# Swap by swap: a minibinder for a bacterial vegetative protein

The target is a bacterial protein known as Vegetative protein.

Target sequence, possibly a single domain: MAKKHSSSNPNNMISLPQGCPVEGCGKKAKRAGFCEEHFNWFKAGLVNRKGEKPSDFDKKLQSYQRKKAA

Starting minibinder: SLDNYDPEEVISRVEALIERARKAGRPARVSRRTWDIMMAILIRLYKEYNSYKDNGMEAEAAKTKALADRLEWVLDNALAQ

Computed backbone of the complex, before any changes:
Amino acid sequence: MAKKHSSSNPNNMISLPQGCPVEGCGKKAKRAGFCEEHFNWFKAGLVNRKGEKPSDFDKKLQSYQRKKAA
Amino acid sequence: SLDNYDPEEVISRVEALIERARKAGRPARVSRRTWDIMMAILIRLYKEYNSYKDNGMEAEAAKTKALADRLEWVLDNALAQ
């Protein structure tokens, strides 16, 4: 069978791929599927490709913010 | 698999694809698998960059950052299928 069918295929005209994948965000995706802010998080390793936060996210975020302020 | 790809080689290949597509007046399309590989490489490059920076290895950090910058450009200029 073909790999996918039209009924399950997300299109750019459908709102299903709606924005930044980080939970609670939903802002317009700008970079690699993330909003600008969360793309920076992804580059810093705070979230994975799917926007998921690791169990030690709060500690990593504090370290990230300290480095950004320095 | 994903950890075995050479970043410079992948980046160069897609840069060439983008250039060919631009000359042909067509969008630069990559497979979903290629897109996923590029995203995995970007994560790896930034982890390496941060490690080099943390260890004071500025020359290696600069080289790694330059590759990451090139890959970001590629991701901005190619379309995933």

All structures and binding effects here are inferred by computation, not observed in experiments.

## Step 1: Y46H/D54G

Both swaps sit in the binder's second helix. The starting design, our first parent, has no reliable placement on the target, so its contacts are unknown. Computed against that parent, Y46H/D54G is about flat for binding.

H46 rests against target K43, while G54 finds no lasting partner. That contact brings no clear gain, and the parent stays.

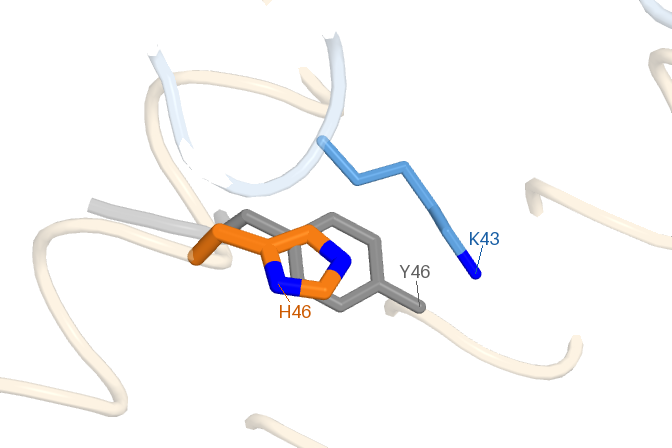
Y46H beside target K43, with the old side chain in gray, the new one in orange and the target in blue. Throughout, dashed lines are the polar contacts of just the one model drawn; the text counts only contacts that most of the models share.

## Step 2: N50H/E72Y

This step puts histidine in helix 2 and trades an acid for an aromatic ring in helix 3, again with no known contacts to lose. The prediction for the binder: N50H/E72Y makes it bind the target worse.

The variant also lacks a dependable placement, so contacts cannot explain the drop.

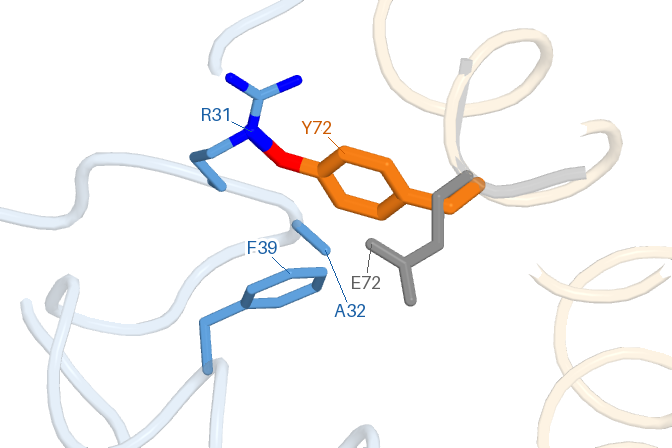
E72Y near target R31, A32 and F39, with the old binder laid onto the new pose.

## Step 3: L42S/Y46N/D76E

Two bulky helix 2 residues of the unplaced parent become small and polar, and an acid in helix 3 grows longer. With L42S/Y46N/D76E, the modelled complex seems more loosely bound.

No clear docking emerges. Losing nonpolar surface may leave the binder less to bury against the target.

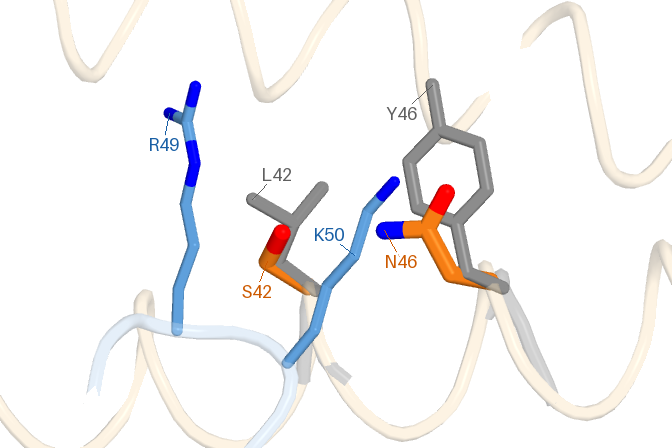
Y46N and L42S near target R49 and K50, with the old binder overlaid on the new pose.

## Step 4: D36G/L42F

In helix 2, where contacts are still undefined, an aspartate becomes glycine and a leucine becomes phenylalanine. Carrying D36G/L42F, the binder forms a predicted interaction that is weaker than the parent's.

Its position remains uncertain. Glycine tends to destabilize helices, but either swap could be responsible.

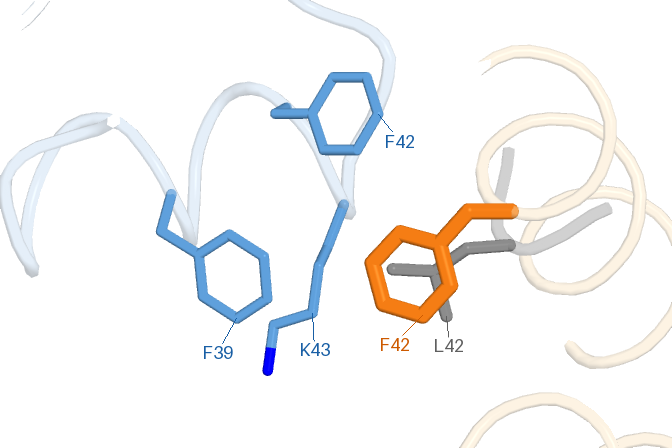
L42F with target F39, F42 and K43.

## Step 5: W73A/L75N

Two large hydrophobic residues in helix 3, neither with an assigned partner, give way to alanine and asparagine. If the binder undergoes W73A/L75N, its complex is expected to form less readily.

There is no trustworthy interface to inspect, though removing such side chains could loosen the binder's own fold.

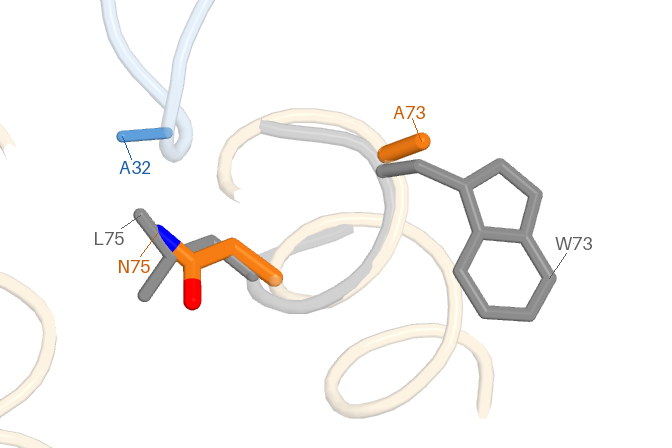
L75N and W73A near target A32, with the old binder superimposed on the new pose.

## Step 6: K23R/I43Q

Still working from the starting design, this step exchanges one positive residue for another in helix 1 and replaces a helix 2 isoleucine with glutamine. Here is the call for K23R/I43Q: predicted binding is sharply up.

The binder now docks in a well-defined way. Q43 leans on target F42 and hydrogen bonds to the backbone of target F42 and V47, which an isoleucine side chain cannot do. R23 makes no consistent contact, so Q43 is the likelier contributor, although neither is tested alone. This variant becomes the parent.

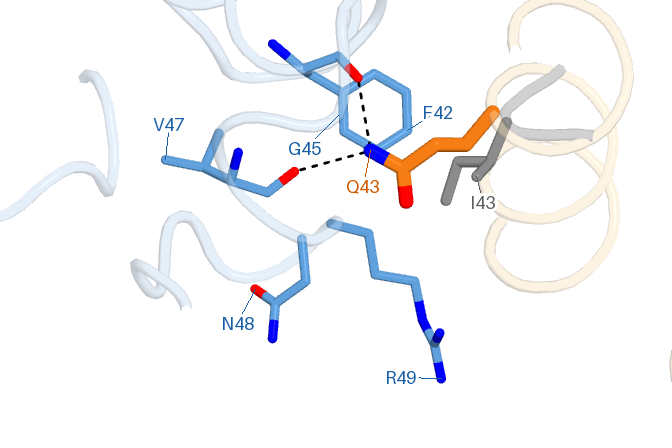
I43Q among target F42, G45, V47, N48 and R49.

## Step 7: M39E/D76K

Binder M39, in helix 2, nestles against target A32, F42 and R49. Binder D76, in helix 3, forms a salt bridge with target R31. Computed against the parent, M39E/D76K is strongly negative for binding.

The defined docking is lost. Plausibly, glutamate brings charge into a partly nonpolar site while lysine faces a repelling arginine. Neither swap is kept.

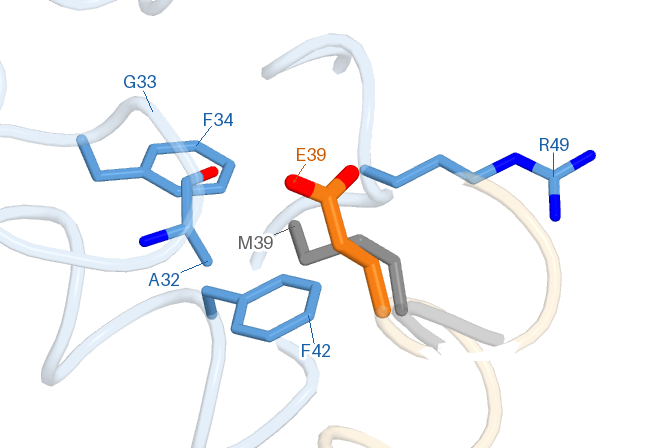
M39E with target A32, G33, F34, F42 and R49.

## Step 8: M39I/E72Y

The same methionine changes, now alongside binder E72, which touches target F39 and pairs with the charges of target R31 and K43. The forecast for the binder: M39I/E72Y makes it bind far worse.

Again the binder has no settled position. Isoleucine is nonpolar but branched, so shape may matter at position 39. The bulky, uncharged tyrosine could equally be at fault.

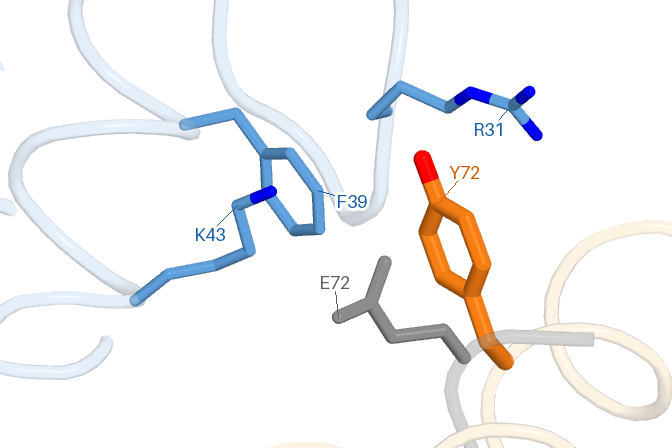
E72Y with target R31, F39 and K43.

## Step 9: R32Y/M39W

Two aromatics enter helix 2. Binder R32 has no regular partner, while M39 lies against target A32, F42 and R49. With R32Y/M39W, the predicted complex seems much more loosely bound.

The placement becomes unreliable, perhaps because tryptophan is too large. A preference for slim, flexible methionine would fit all three replacements, but each comes with a second swap.

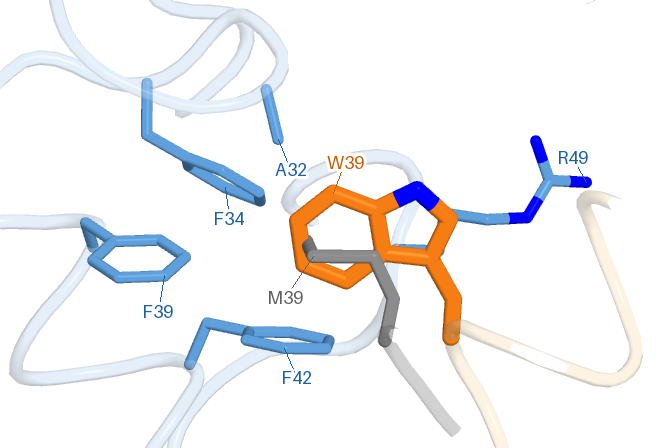
M39W among target A32, F34, F39, F42 and R49.

## Step 10: Q43E/Q81L

Binder Q43 hydrogen bonds to the backbone of target F42 and V47, and the terminal Q81 only grazes target M13. Carrying Q43E/Q81L, the binder forms an interaction computed to be much stronger than the parent's.

The binder shifts. E43 fits against target F42, N48 and R49, making both a salt bridge with R49 and a hydrogen bond to its backbone. L81 has no stable contact. Binder A40 now meets target R49, and binder N50 bonds to the backbone of target K43. Meanwhile, binder M39 leaves target F42, and binder E72 loses its bridge to target K43.

An acid that engages both the charge and the backbone of an arginine is a plausible source of the gain, though the swaps are not separated here. This is the new parent.

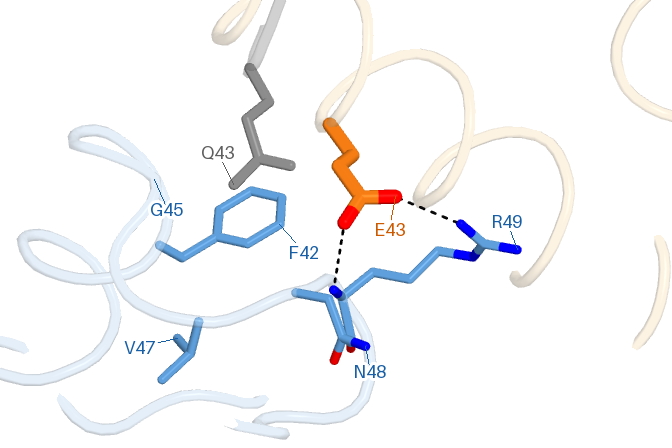
Q43E among target F42, G45, V47, N48 and R49.

## Step 11: K65E/L81Q

This step reverses a charge in helix 3 and restores the terminal glutamine. Neither old residue holds a contact with the target. If the binder undergoes K65E/L81Q, its complex is predicted to form about as readily.

E65 makes a salt bridge with target K43, while Q81 stays free. Binder Y46 gains target F39 and F42, and binder Y49 reaches target K43. However, binder L42 loses target F39, and binder D76 loses its bridge to target R31. The gains and losses may cancel, and the parent is unchanged.

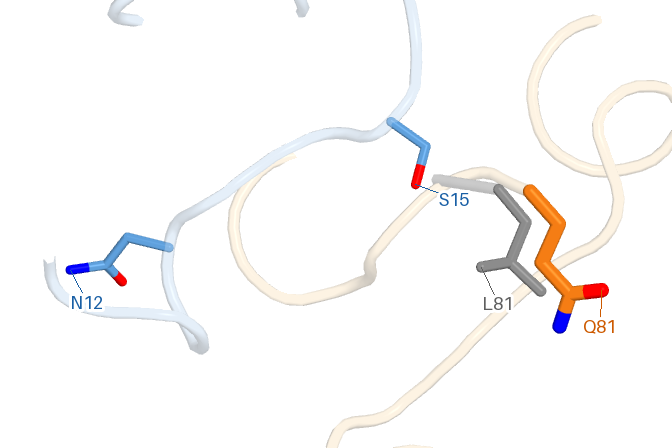
L81Q near target N12 and S15.

## Step 12: K65E/A78V/L81Q

The same pair returns with a swap at A78, in a binder loop. None of the three old residues steadily touches the target. The call for K65E/A78V/L81Q: computed binding is up.

E65 again pairs with target K43, V78 brushes target L16 and P17, and Q81 settles against target S15. Binder W35 moves from target A32 to P17, and the changes at binder Y46, L42 and D76 recur.

Only A78V separates this variant from the previous one, so valine earns the credit in this background. Its own contact is light, suggesting that the extra bulk helps seat nearby residues against the target's loop. All three swaps carry forward.

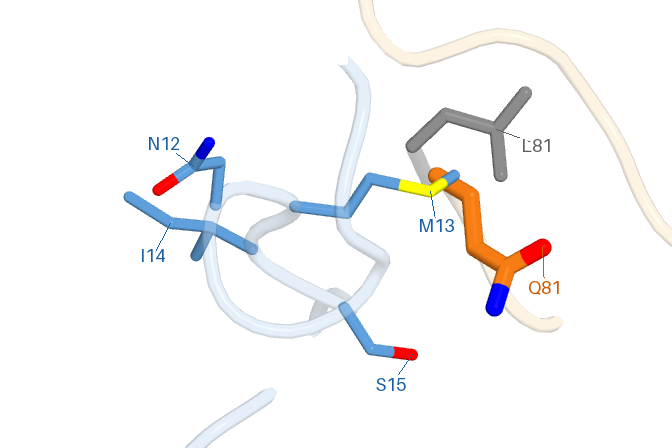
L81Q alongside target N12, M13, I14 and S15.

## Step 13: E43M/N50H

Binder E43 touches target F42 and N48 and grips target R49, while binder N50 bonds to the backbone of target K43. The prediction for the binder: E43M/N50H makes it bind much worse.

H50 preserves the backbone bond. M43 still touches target F42 and N48 but loses every link to R49. Other contacts rearrange, with binder R32 and W35 leaving target L16 and P17. The missing glutamate is the likeliest cause, since methionine cannot replace its charge.

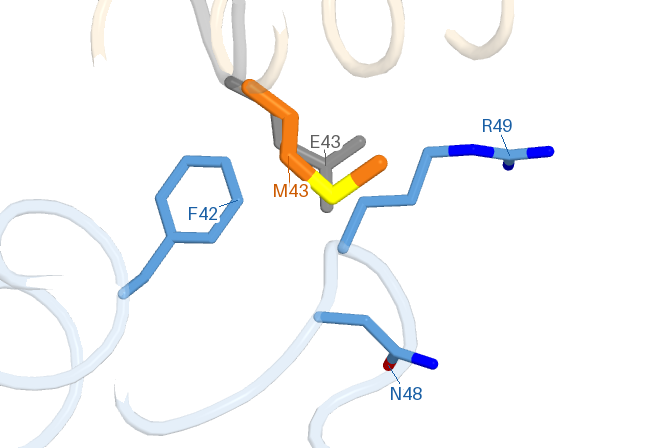
E43M with target F42, N48 and R49.

## Step 14: A40Q/Y46Q

In helix 2, A40 sits against target R49, and Y46 spans target F39, F42 and K43. With A40Q/Y46Q, the modelled complex seems far more loosely bound.

Q40 keeps its partner, but Q46 reaches only target K43, which binder Y49 and N50 both release. Losing the ring that lies against two phenylalanines probably hurts, although crowding at position 40 could contribute. Histidine at 46 showed no cost in step 1, but that parent had no defined interface to disrupt.

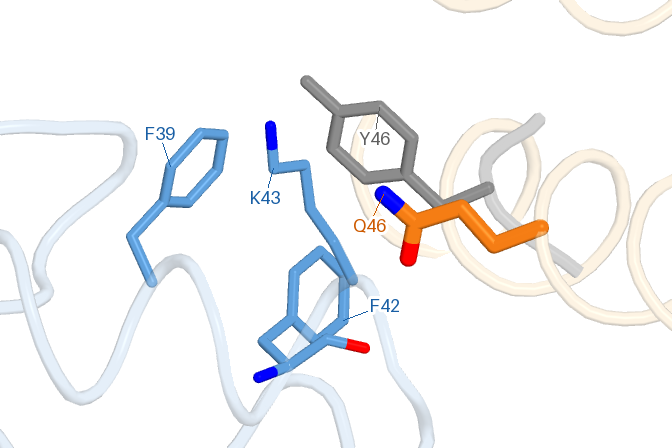
Y46Q with target F39, F42 and K43.

## Step 15: D54W/D76W

Two binder aspartates become tryptophans. D54 only skims target K67, whereas D76 lies against target R31 and hydrogen bonds to the backbone of target A32. Carrying D54W/D76W, the binder forms an interaction predicted to be weaker than the parent's.

W54 finds no lasting partner, and W76 rests on target K30 instead. The bond to A32 disappears, as does a backbone bond between binder A80 and target L16. Added bulk seems a poor substitute for these hydrogen bonds.

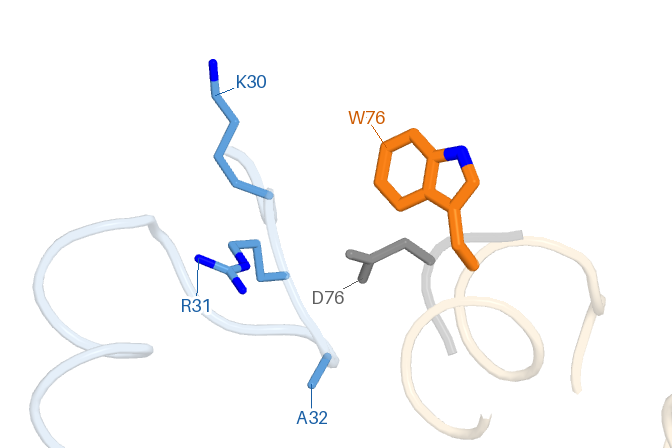
D76W with target K30, R31 and A32.

## Step 16: I18V/E72V

Binder I18, in helix 1, has no regular target contact. Binder E72 touches target F39 and forms a salt bridge with target R31. If the binder undergoes I18V/E72V, its complex is expected to form about as readily.

V72 keeps the contact with F39 and gives up R31. The salt bridge therefore looks dispensable, perhaps because nonpolar contact serves as well. The parent stays.

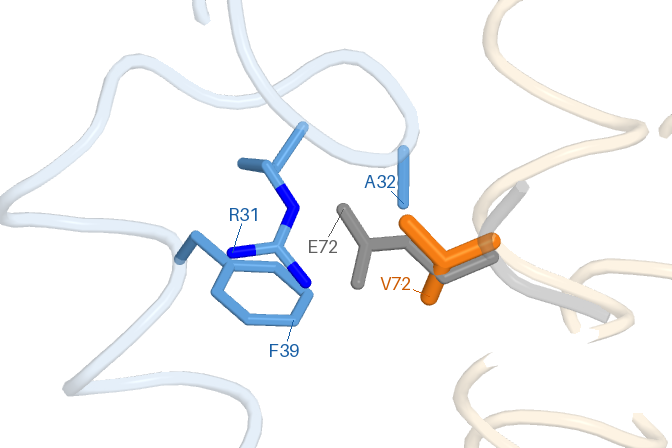
E72V with target R31, A32 and F39.

## Step 17: L42P/N50S

In helix 2, binder L42 presses against target F42, and binder N50 bonds to the backbone of target K43. Here is the call for L42P/N50S: predicted binding is steeply down.

The binder docks differently, with P42 touching target F42 and K43 and S50 holding nothing. Proline probably distorts the helix, and serine may be too short to reach the target's backbone.

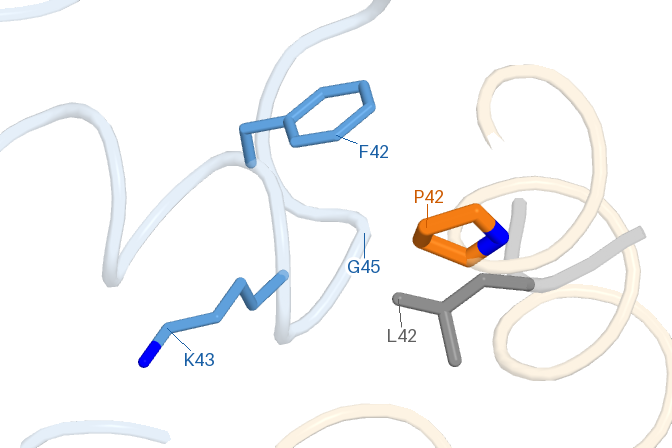
L42P near target F42, K43 and G45, with the old binder laid onto the new pose.

## The resulting design: K23R/I43E/K65E/A78V

The best design comes from step 12 and is predicted to bind far better than the start, with a well-defined interface.

Final sequence: SLDNYDPEEVISRVEALIERARRAGRPARVSRRTWDIMMAILERLYKEYNSYKDNGMEAEAAKTEALADRLEWVLDNVLAQ

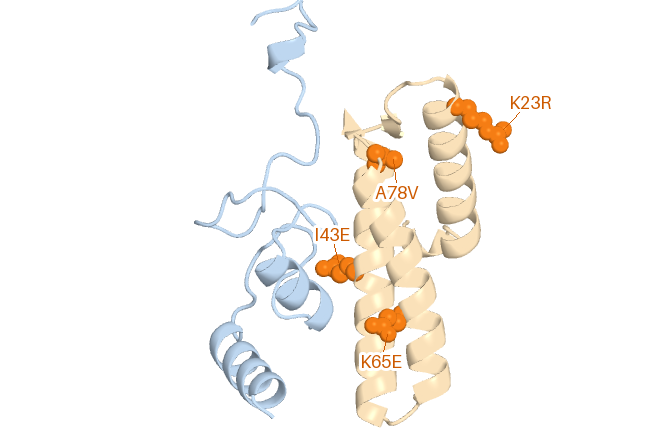
The whole final complex, with the target in pale blue, the binder in pale orange and side chains that differ from the start as orange spheres.

## What this target wants

The predictions favor an interface centered on the binder's second helix. Position 43 does best with glutamate, which engages the charge and backbone of target R49. Around it, they favor an aromatic at 46 against target F39 and F42, flexible methionine at 39, leucine at 42, small alanine at 40, and a side chain at 50 that can hydrogen bond to the backbone of target K43. Most of these preferences rest on combined swaps.

Beyond that helix, the models favor aspartate at 76 for its bond to target A32, and valine at 78 near target L16 and P17. Binder R32, W35, A80 and Q81 hold that same target loop. Salt bridges are not all equal: adding one at binder position 65 brings no clear predicted gain without V78, and position 72 tolerates valine.

The predictions argue against removing the acid at 43 or the ring at 46, placing charged, branched or oversized residues at 39, using lysine or tryptophan at 76, and putting proline into the main binding helix.